Researcher: This site mixes exposed aromatic and aliphatic side chains with charges of both signs, so a binder must cover greasy surface while finding partners for the polar groups it buries. The target is an archaeal PemK/MazF family toxin from a type II toxin-antitoxin system.

Target sequence: MGVFKEGDIVIGKVSFADSHIFKIRPTLIIVERFTSNDFVVLYITKTSYSDEYSIPIYANDIETGHIKYIPSYVRVNKPHILPRNKLYNKVAELKEEKMKQITEVWEKYRE

Starting minibinder, 84 residues: LSIKELDRMMLREFERRLRRYRQQAALLAQQAGGPYGPAGARRASEDDDAVEDAEPSPAYASLQDFFMKVYRVRKAYRRELAQQ

A model of the two together, with the target as the first chain:
Amino acid sequence: MGVFKEGDIVIGKVSFADSHIFKIRPTLIIVERFTSNDFVVLYITKTSYSDEYSIPIYANDIETGHIKYIPSYVRVNKPHILPRNKLYNKVAELKEEKMKQITEVWEKYRE
Amino acid sequence: LSIKELDRMMLREFERRLRRYRQQAALLAQQAGGPYGPAGARRASEDDDAVEDAEPSPAYASLQDFFMKVYRVRKAYRRELAQQ
């Protein structure tokens, strides 16, 4: 299995409604190995919300790889704590400057 | 306490709470998926946007709030290490 790091976009099993519903979706790693086995990720959606919590990812924000929809939106108000076995394959990696933007917005939102 | 000791203690407490939350969620899923009921979690369609907007449960929201406290301590500890 590969090692996932902050800035990687990884396909993950994201659960909702107390684990009764899930989706298999791209997620952005914002904290790698927060515990010995867990990552903190932000949910990525194709849906454009008209709120302050959506950050678009364009093609020029991607360092390596690709994502299916351009733009896609990182939802800074939708963090998830996922164990390693709910993270599957890496599909892309964001540029450092984009990660800094996202991280600053996320940290500010959670103040 | 030093920032290093606080980081360690808060991480241990977070791991304890996360384990408890997951054990409770697994028990509830087992009860919902008993011998006569439907199996565990349902996969939502890719286009089901309402699922994405659902509010987290109070238990999960509490865990996320505590995570942020642990995260901020970890960040302070990492900042102190970088200055050494």

Modeller: Every structure and binding effect we discuss is computed, not measured. Each mutant is compared with the parent sequence, meaning the best design so far.

Researcher: What does D48Q do, in the binder's long loop?

Modeller: It is predicted to be harmful, so the parent sequence stays. D48 makes a hydrogen bond involving its backbone with target K23, which glutamine only grazes. Losing a negative charge near target K23 and R25 may contribute.

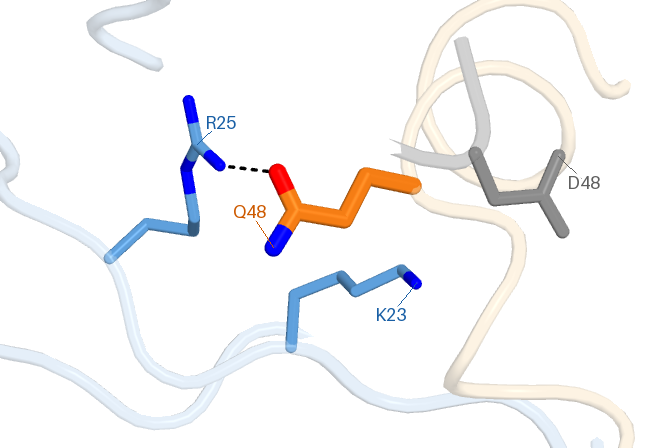
D48Q near target K23 and R25, with the old side chain gray, the new one orange and target residues blue. Here and below, any dashes link polar atoms that lie close in one sampled model; the description keeps to bonds found in a majority of the models.

Researcher: How about R43L and A44P in the loop, D53H in helix 2 and F67Y in helix 3?

Modeller: This mutant is less likely to bind, by the model, and is dropped. Binder positions 43 and 44 lose contact, and the loop's backbone hydrogen bonds to target H20 and F22 vanish. Proline has no amide hydrogen to donate, making it a suspect. But H53 also loses a hydrogen bond to target Y49, and Y67 trades target V40 for P79 and I81, so the blame is uncertain.

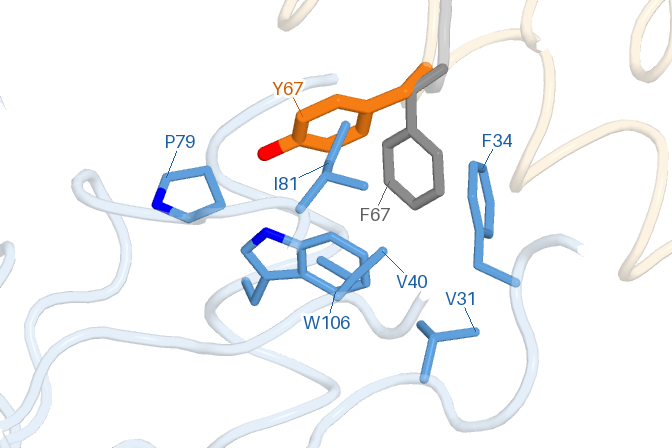
F67Y among target V31, F34, V40, P79, I81 and W106.

Researcher: And A32Q, in helix 1?

Modeller: The prediction is harmless, with no gain, so it is not kept. Glutamine reaches and hydrogen-bonds to target H20, which alanine hardly meets. Such a bond may merely replace one to water.

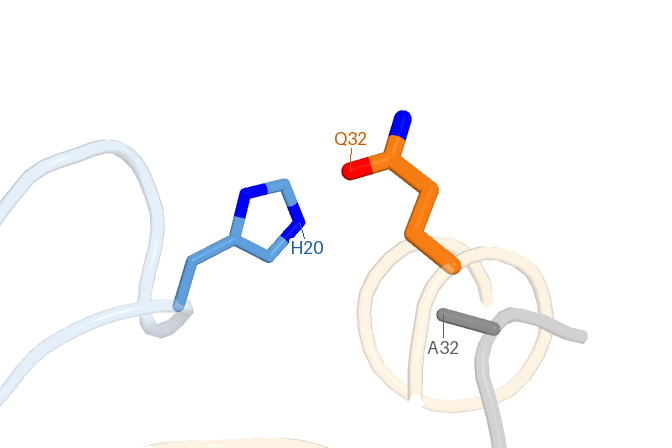
A32Q beside target H20.

Researcher: What comes of M68W, in helix 3?

Modeller: That swap is predicted to be helpful, and the mutant becomes the parent sequence. Tryptophan lies against target W106 and R110, as methionine does. Its broad, rigid ring probably covers those flat groups better, despite the loss of binder Q64's hydrogen bond to the target P79 backbone.

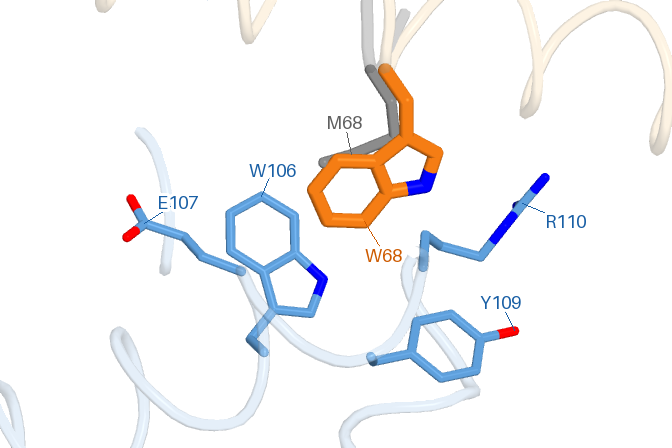
M68W with target W106, E107, Y109 and R110.

Researcher: Take L11F in helix 1, E52K in helix 2, and D65N and R74Q in helix 3.

Modeller: Together they are predicted to be very harmful, and none is kept. Binder E52 forms salt bridges with target K23 and R25 and hydrogen bonds with Y43 and Y49. Lysine holds none of these, so charge reversal is the likeliest cause, though it is not isolated. N65 also reduces a salt bridge with target R110 to a hydrogen bond, while F11 and Q74 both touch target F34.

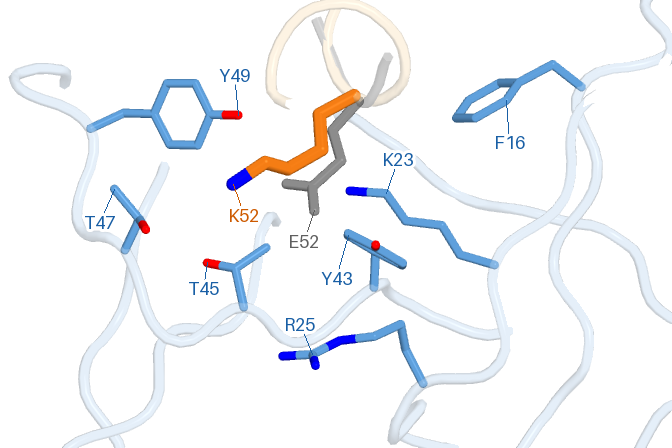
E52K amid target F16, K23, R25, Y43, T45, T47 and Y49.

Researcher: What about L18E, in helix 1?

Modeller: By the model, this mutant is far less likely to bind, and it is discarded. Leucine only brushes target D38 and I81, but glutamate brings a negative charge close to D38, and the two probably repel. Binder R22 also loses its hydrogen bond to the target I81 backbone. Even a lightly contacting position can be sensitive to charge.

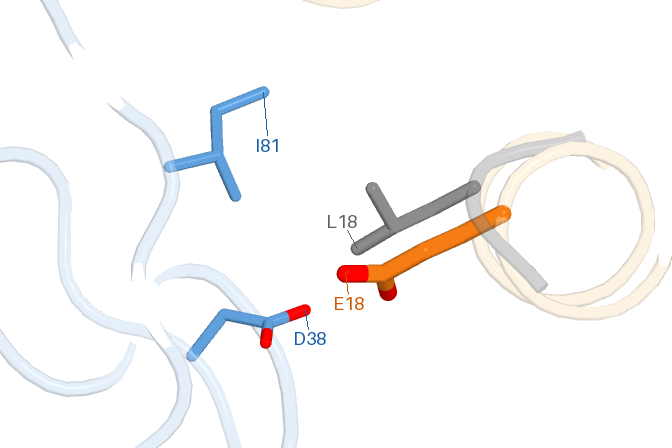
L18E next to target D38 and I81.

Researcher: Does E15M, in the same helix, matter?

Modeller: It comes out as harmless in the prediction, and the parent sequence stands. Both side chains rest against target T35, suggesting that this contact needs no charge.

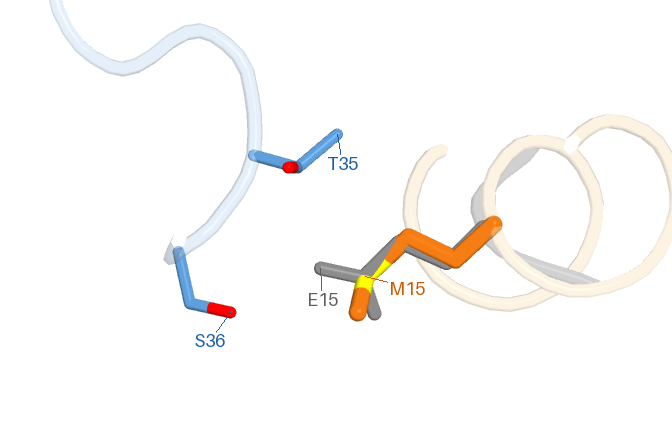
E15M near target T35 and S36.

Researcher: Suppose we combine D48W in the loop, D49K in helix 2, and F67V and R72Q in helix 3.

Modeller: The predicted effect is strongly harmful, so we keep the parent sequence. K49 loses the hydrogen bond to target T47, and Q72 the one to the target R110 backbone. V67 still meets target F34, V40 and W106, but presumably fills that hydrophobic patch less well. W48 settles against target F16 and K23. The binder also repositions, obscuring each swap's share.

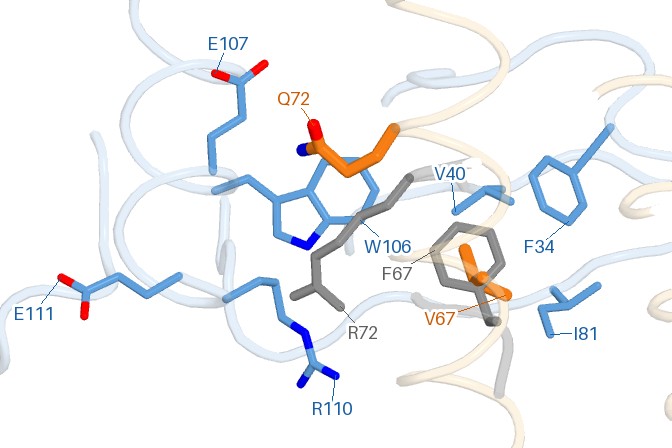
F67V and R72Q with target F34, V40, I81, W106, E107, R110 and E111.

Researcher: What happens with the loop swap R43E?

Modeller: Binding is predicted to be about unchanged, and the swap is not adopted here. Glutamate keeps contact with target F22 but releases I24. Elsewhere, binder E46 gains a hydrogen bond to target Y69, and binder D53 a salt bridge with target R75, without net benefit.

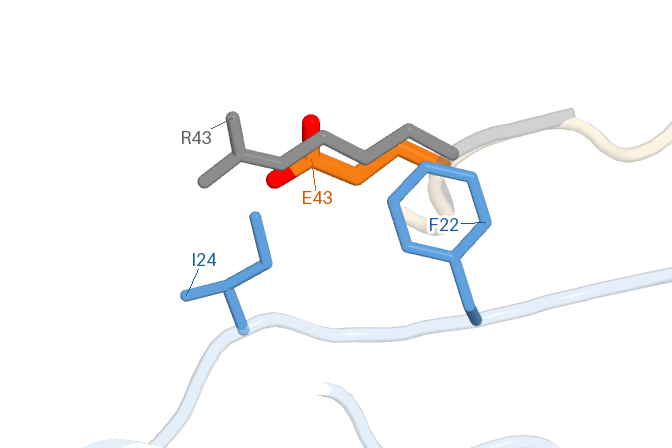
R43E beside target F22 and I24.

Researcher: And E46D, further along the loop?

Modeller: The model treats it as harmless but no improvement, so E46 stays. The shorter acid still forms the salt bridge with target R25, so either length seems to serve.

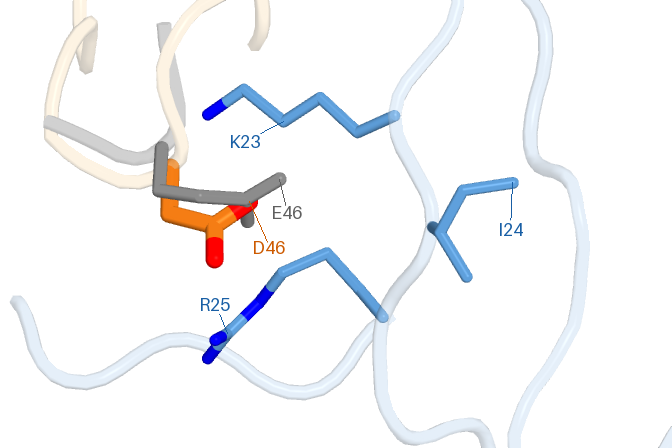
E46D near target K23, I24 and R25.

Researcher: How does A25Y in helix 1 fare with A41H, R43L and S45D in the loop?

Modeller: The combination is predicted to be harmful and is set aside. H41 adds target F22 to its contact with H20, and L43 exchanges target I24 for K23. Y25 skims the target around D18, and D45, like serine, hardly reaches target K23. These contacts do not explain the decline.

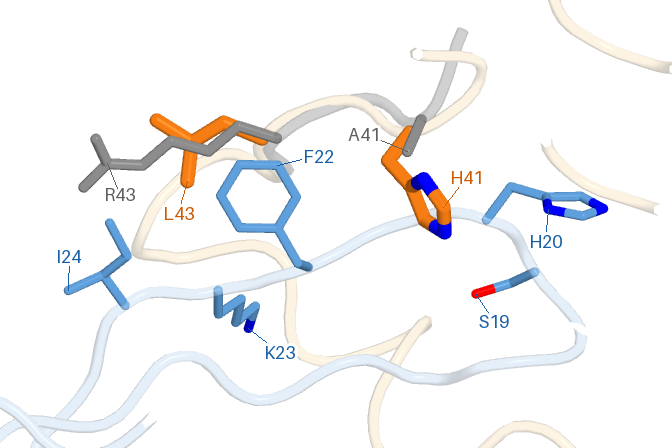
A41H and R43L along target S19, H20, F22, K23 and I24.

Researcher: Consider F14L in helix 1, V51M in helix 2, and the loop swaps R42S and S57N.

Modeller: That mutant is less likely to bind, the model says, and is not carried forward. L14 keeps target F34 but loses T35 and I81, while M51 loses target F16. N57 bonds to the target A17 backbone instead of D18. The binder shifts, and its positions 42 and 44 lose their backbone pairing with the target strand. Poorer hydrophobic coverage and lost pairing could both matter.

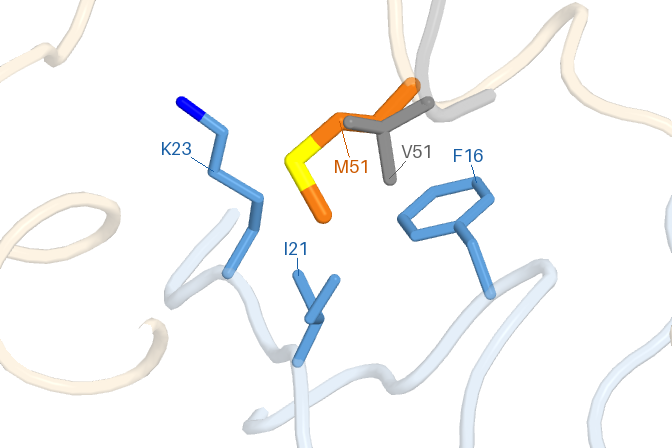
V51M near target F16, I21 and K23.

Researcher: What of A25Q and A32Q in helix 1, R43E in the loop and Q64L in helix 3?

Modeller: This set is predicted to be helpful and gives the new parent sequence. Q25 reaches target D18, and L64 sits against target P79, a nonpolar ring that suits leucine. Q32 only grazes target H20. E43 keeps target F22, and the bonds to target Y69 and R75 appear again. A32Q and R43E were each neutral alone, which points toward A25Q or Q64L, though the swaps may act jointly.

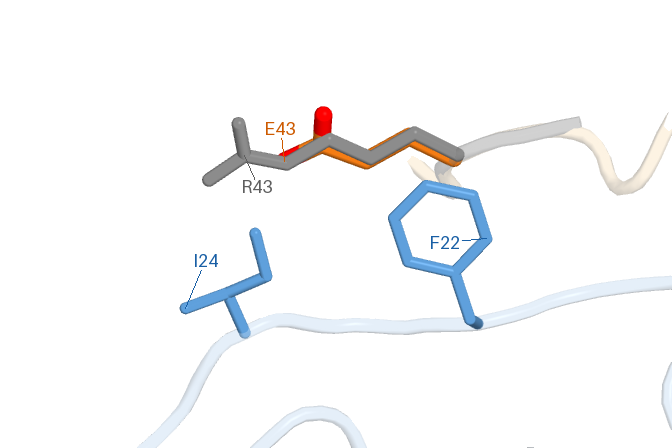
R43E, one of this mutant's swaps, with target F22 and I24.

Researcher: Now L18I in helix 1, A44S in the loop, and E52A and D53S in helix 2?

Modeller: Harmful is the prediction, so none is retained. A52 keeps a backbone hydrogen bond with target K78 but loses the side-chain network with K23, Y43, T45 and Y49. S53 gives up the salt bridge with target R75. I18 still touches target I81, and S44 still pairs with target F22. The missing acids are the probable cause, even though binder D48 picks up salt bridges with target K23 and R25.

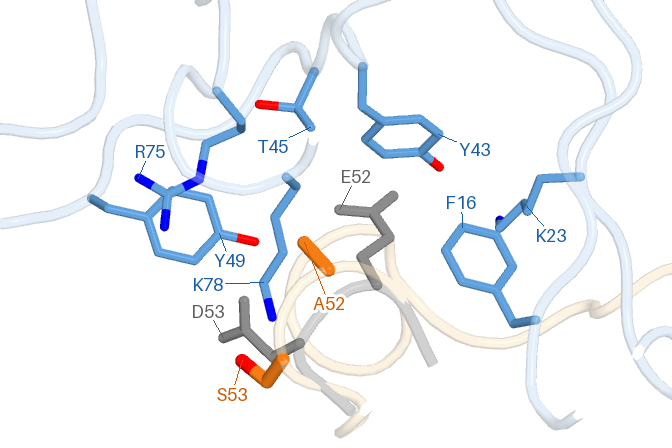
E52A and D53S among target F16, K23, Y43, T45, Y49, R75 and K78.

Researcher: What follows from R22Q and Q25T in helix 1, A41R in the loop and D49E in helix 2?

Modeller: The model makes this mutant less likely to bind, leaving the parent sequence in place. Q22 loses arginine's salt bridge with target D38 and hydrogen bond to the I81 backbone. T25 withdraws from target D18, and E49 loses target T47. New bonds, from binder R41 to the target S19 backbone and binder R19 to target D38, apparently fail to compensate.

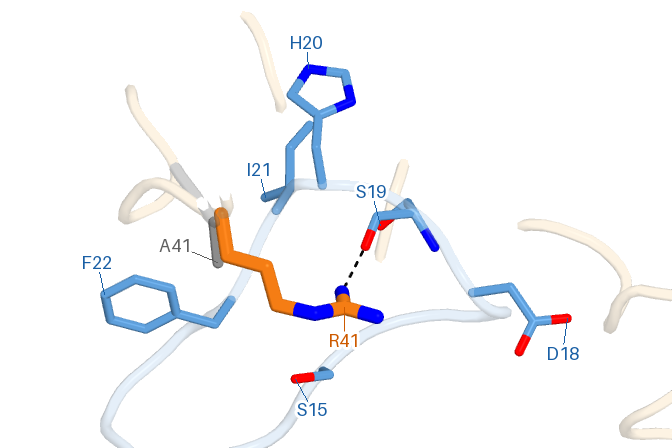
A41R near target S15, D18, S19, H20, I21 and F22.

Researcher: Where does E15Q, in helix 1, leave us?

Modeller: It is predicted to be harmless, and the parent sequence is unchanged. Glutamine leans on target T35 just as glutamate and methionine do, again suggesting that charge matters little here.

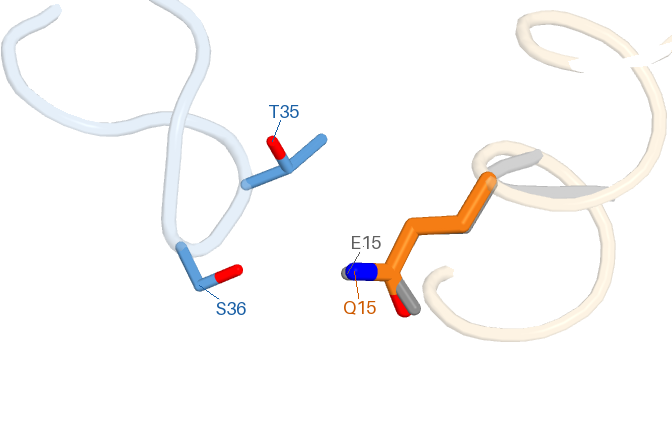
E15Q beside target T35 and S36.

Researcher: How about Q25A in helix 1, E43M in the loop, and W68M and R78L in helix 3?

Modeller: These are predicted to be harmful together, and are dropped. A25 loses target D18, and M68 keeps target W106 and R110 but loses E107. M43 still touches target F22, while binder position 78 makes no lasting contact either way. The result fits tryptophan's earlier advantage, although the other swaps may contribute.

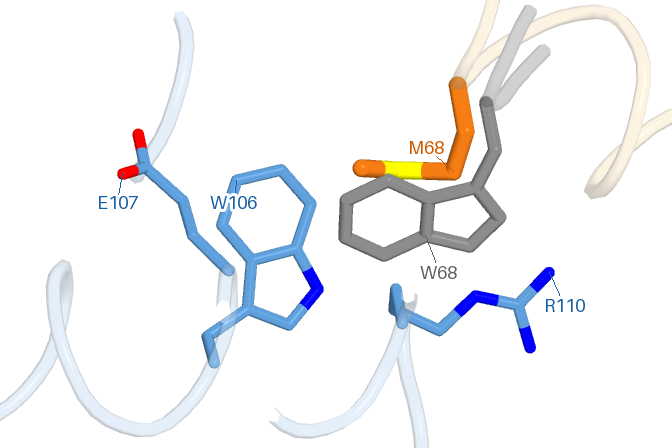
W68M against target W106, E107 and R110.

Researcher: And K75R, in helix 3?

Modeller: By the model, binding is about as likely as before, so lysine stays. Either base forms the salt bridge with target E107, so the extra bulk appears to add nothing.

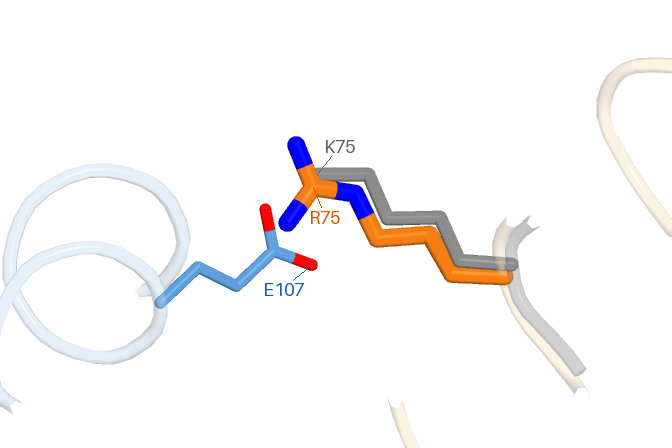
K75R facing target E107.

Researcher: Which design is best overall?

Modeller: The one carrying M68W plus A25Q, A32Q, R43E and Q64L. By the model it is far more likely to bind than the start, and its interface is predicted with confidence.

Final sequence: LSIKELDRMMLREFERRLRRYRQQQALLAQQQGGPYGPAGAREASEDDDAVEDAEPSPAYASLLDFFWKVYRVRKAYRRELAQQ

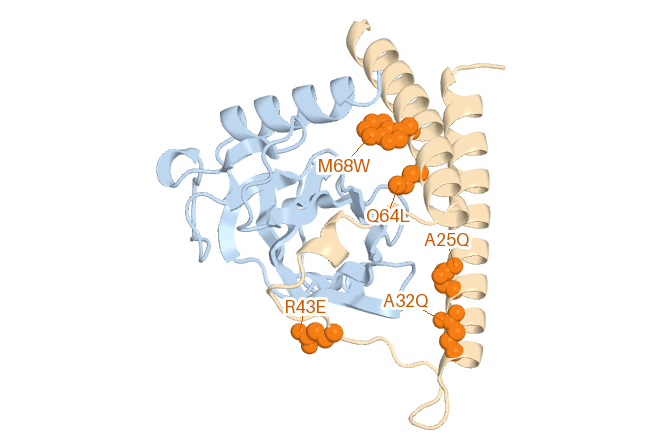
The final complex, target pale blue and binder pale orange, with side chains that differ from the start as orange spheres.

Researcher: So what does this target want from a binder?

Modeller: The predictions favor large hydrophobic side chains over target F34, V40, I81 and W106, supplied by binder F14, F67, W68 and Y71. Tryptophan at binder position 68 is the clearest single gain. Binder L64 against target P79 and Q25 against target D18 have support only in combination.

They also favor a loop whose backbone, at binder positions 42 and 44, pairs with target H20 and F22. Acids at binder positions 46, 52 and 53 complement target R25, K23 and R75, and D48 is best left in place. Binder R22, D65 and K75 supply opposite charges for target D38, R110 and E107. Binder positions 15 and 32 appear tolerant.

Above all, the predictions argue against an acid at binder position 18, beside target D38. Evidence from combined swaps also weighs against removing or reversing the charge of binder E52, putting proline in the pairing loop, or shrinking the binder's aromatic side chains.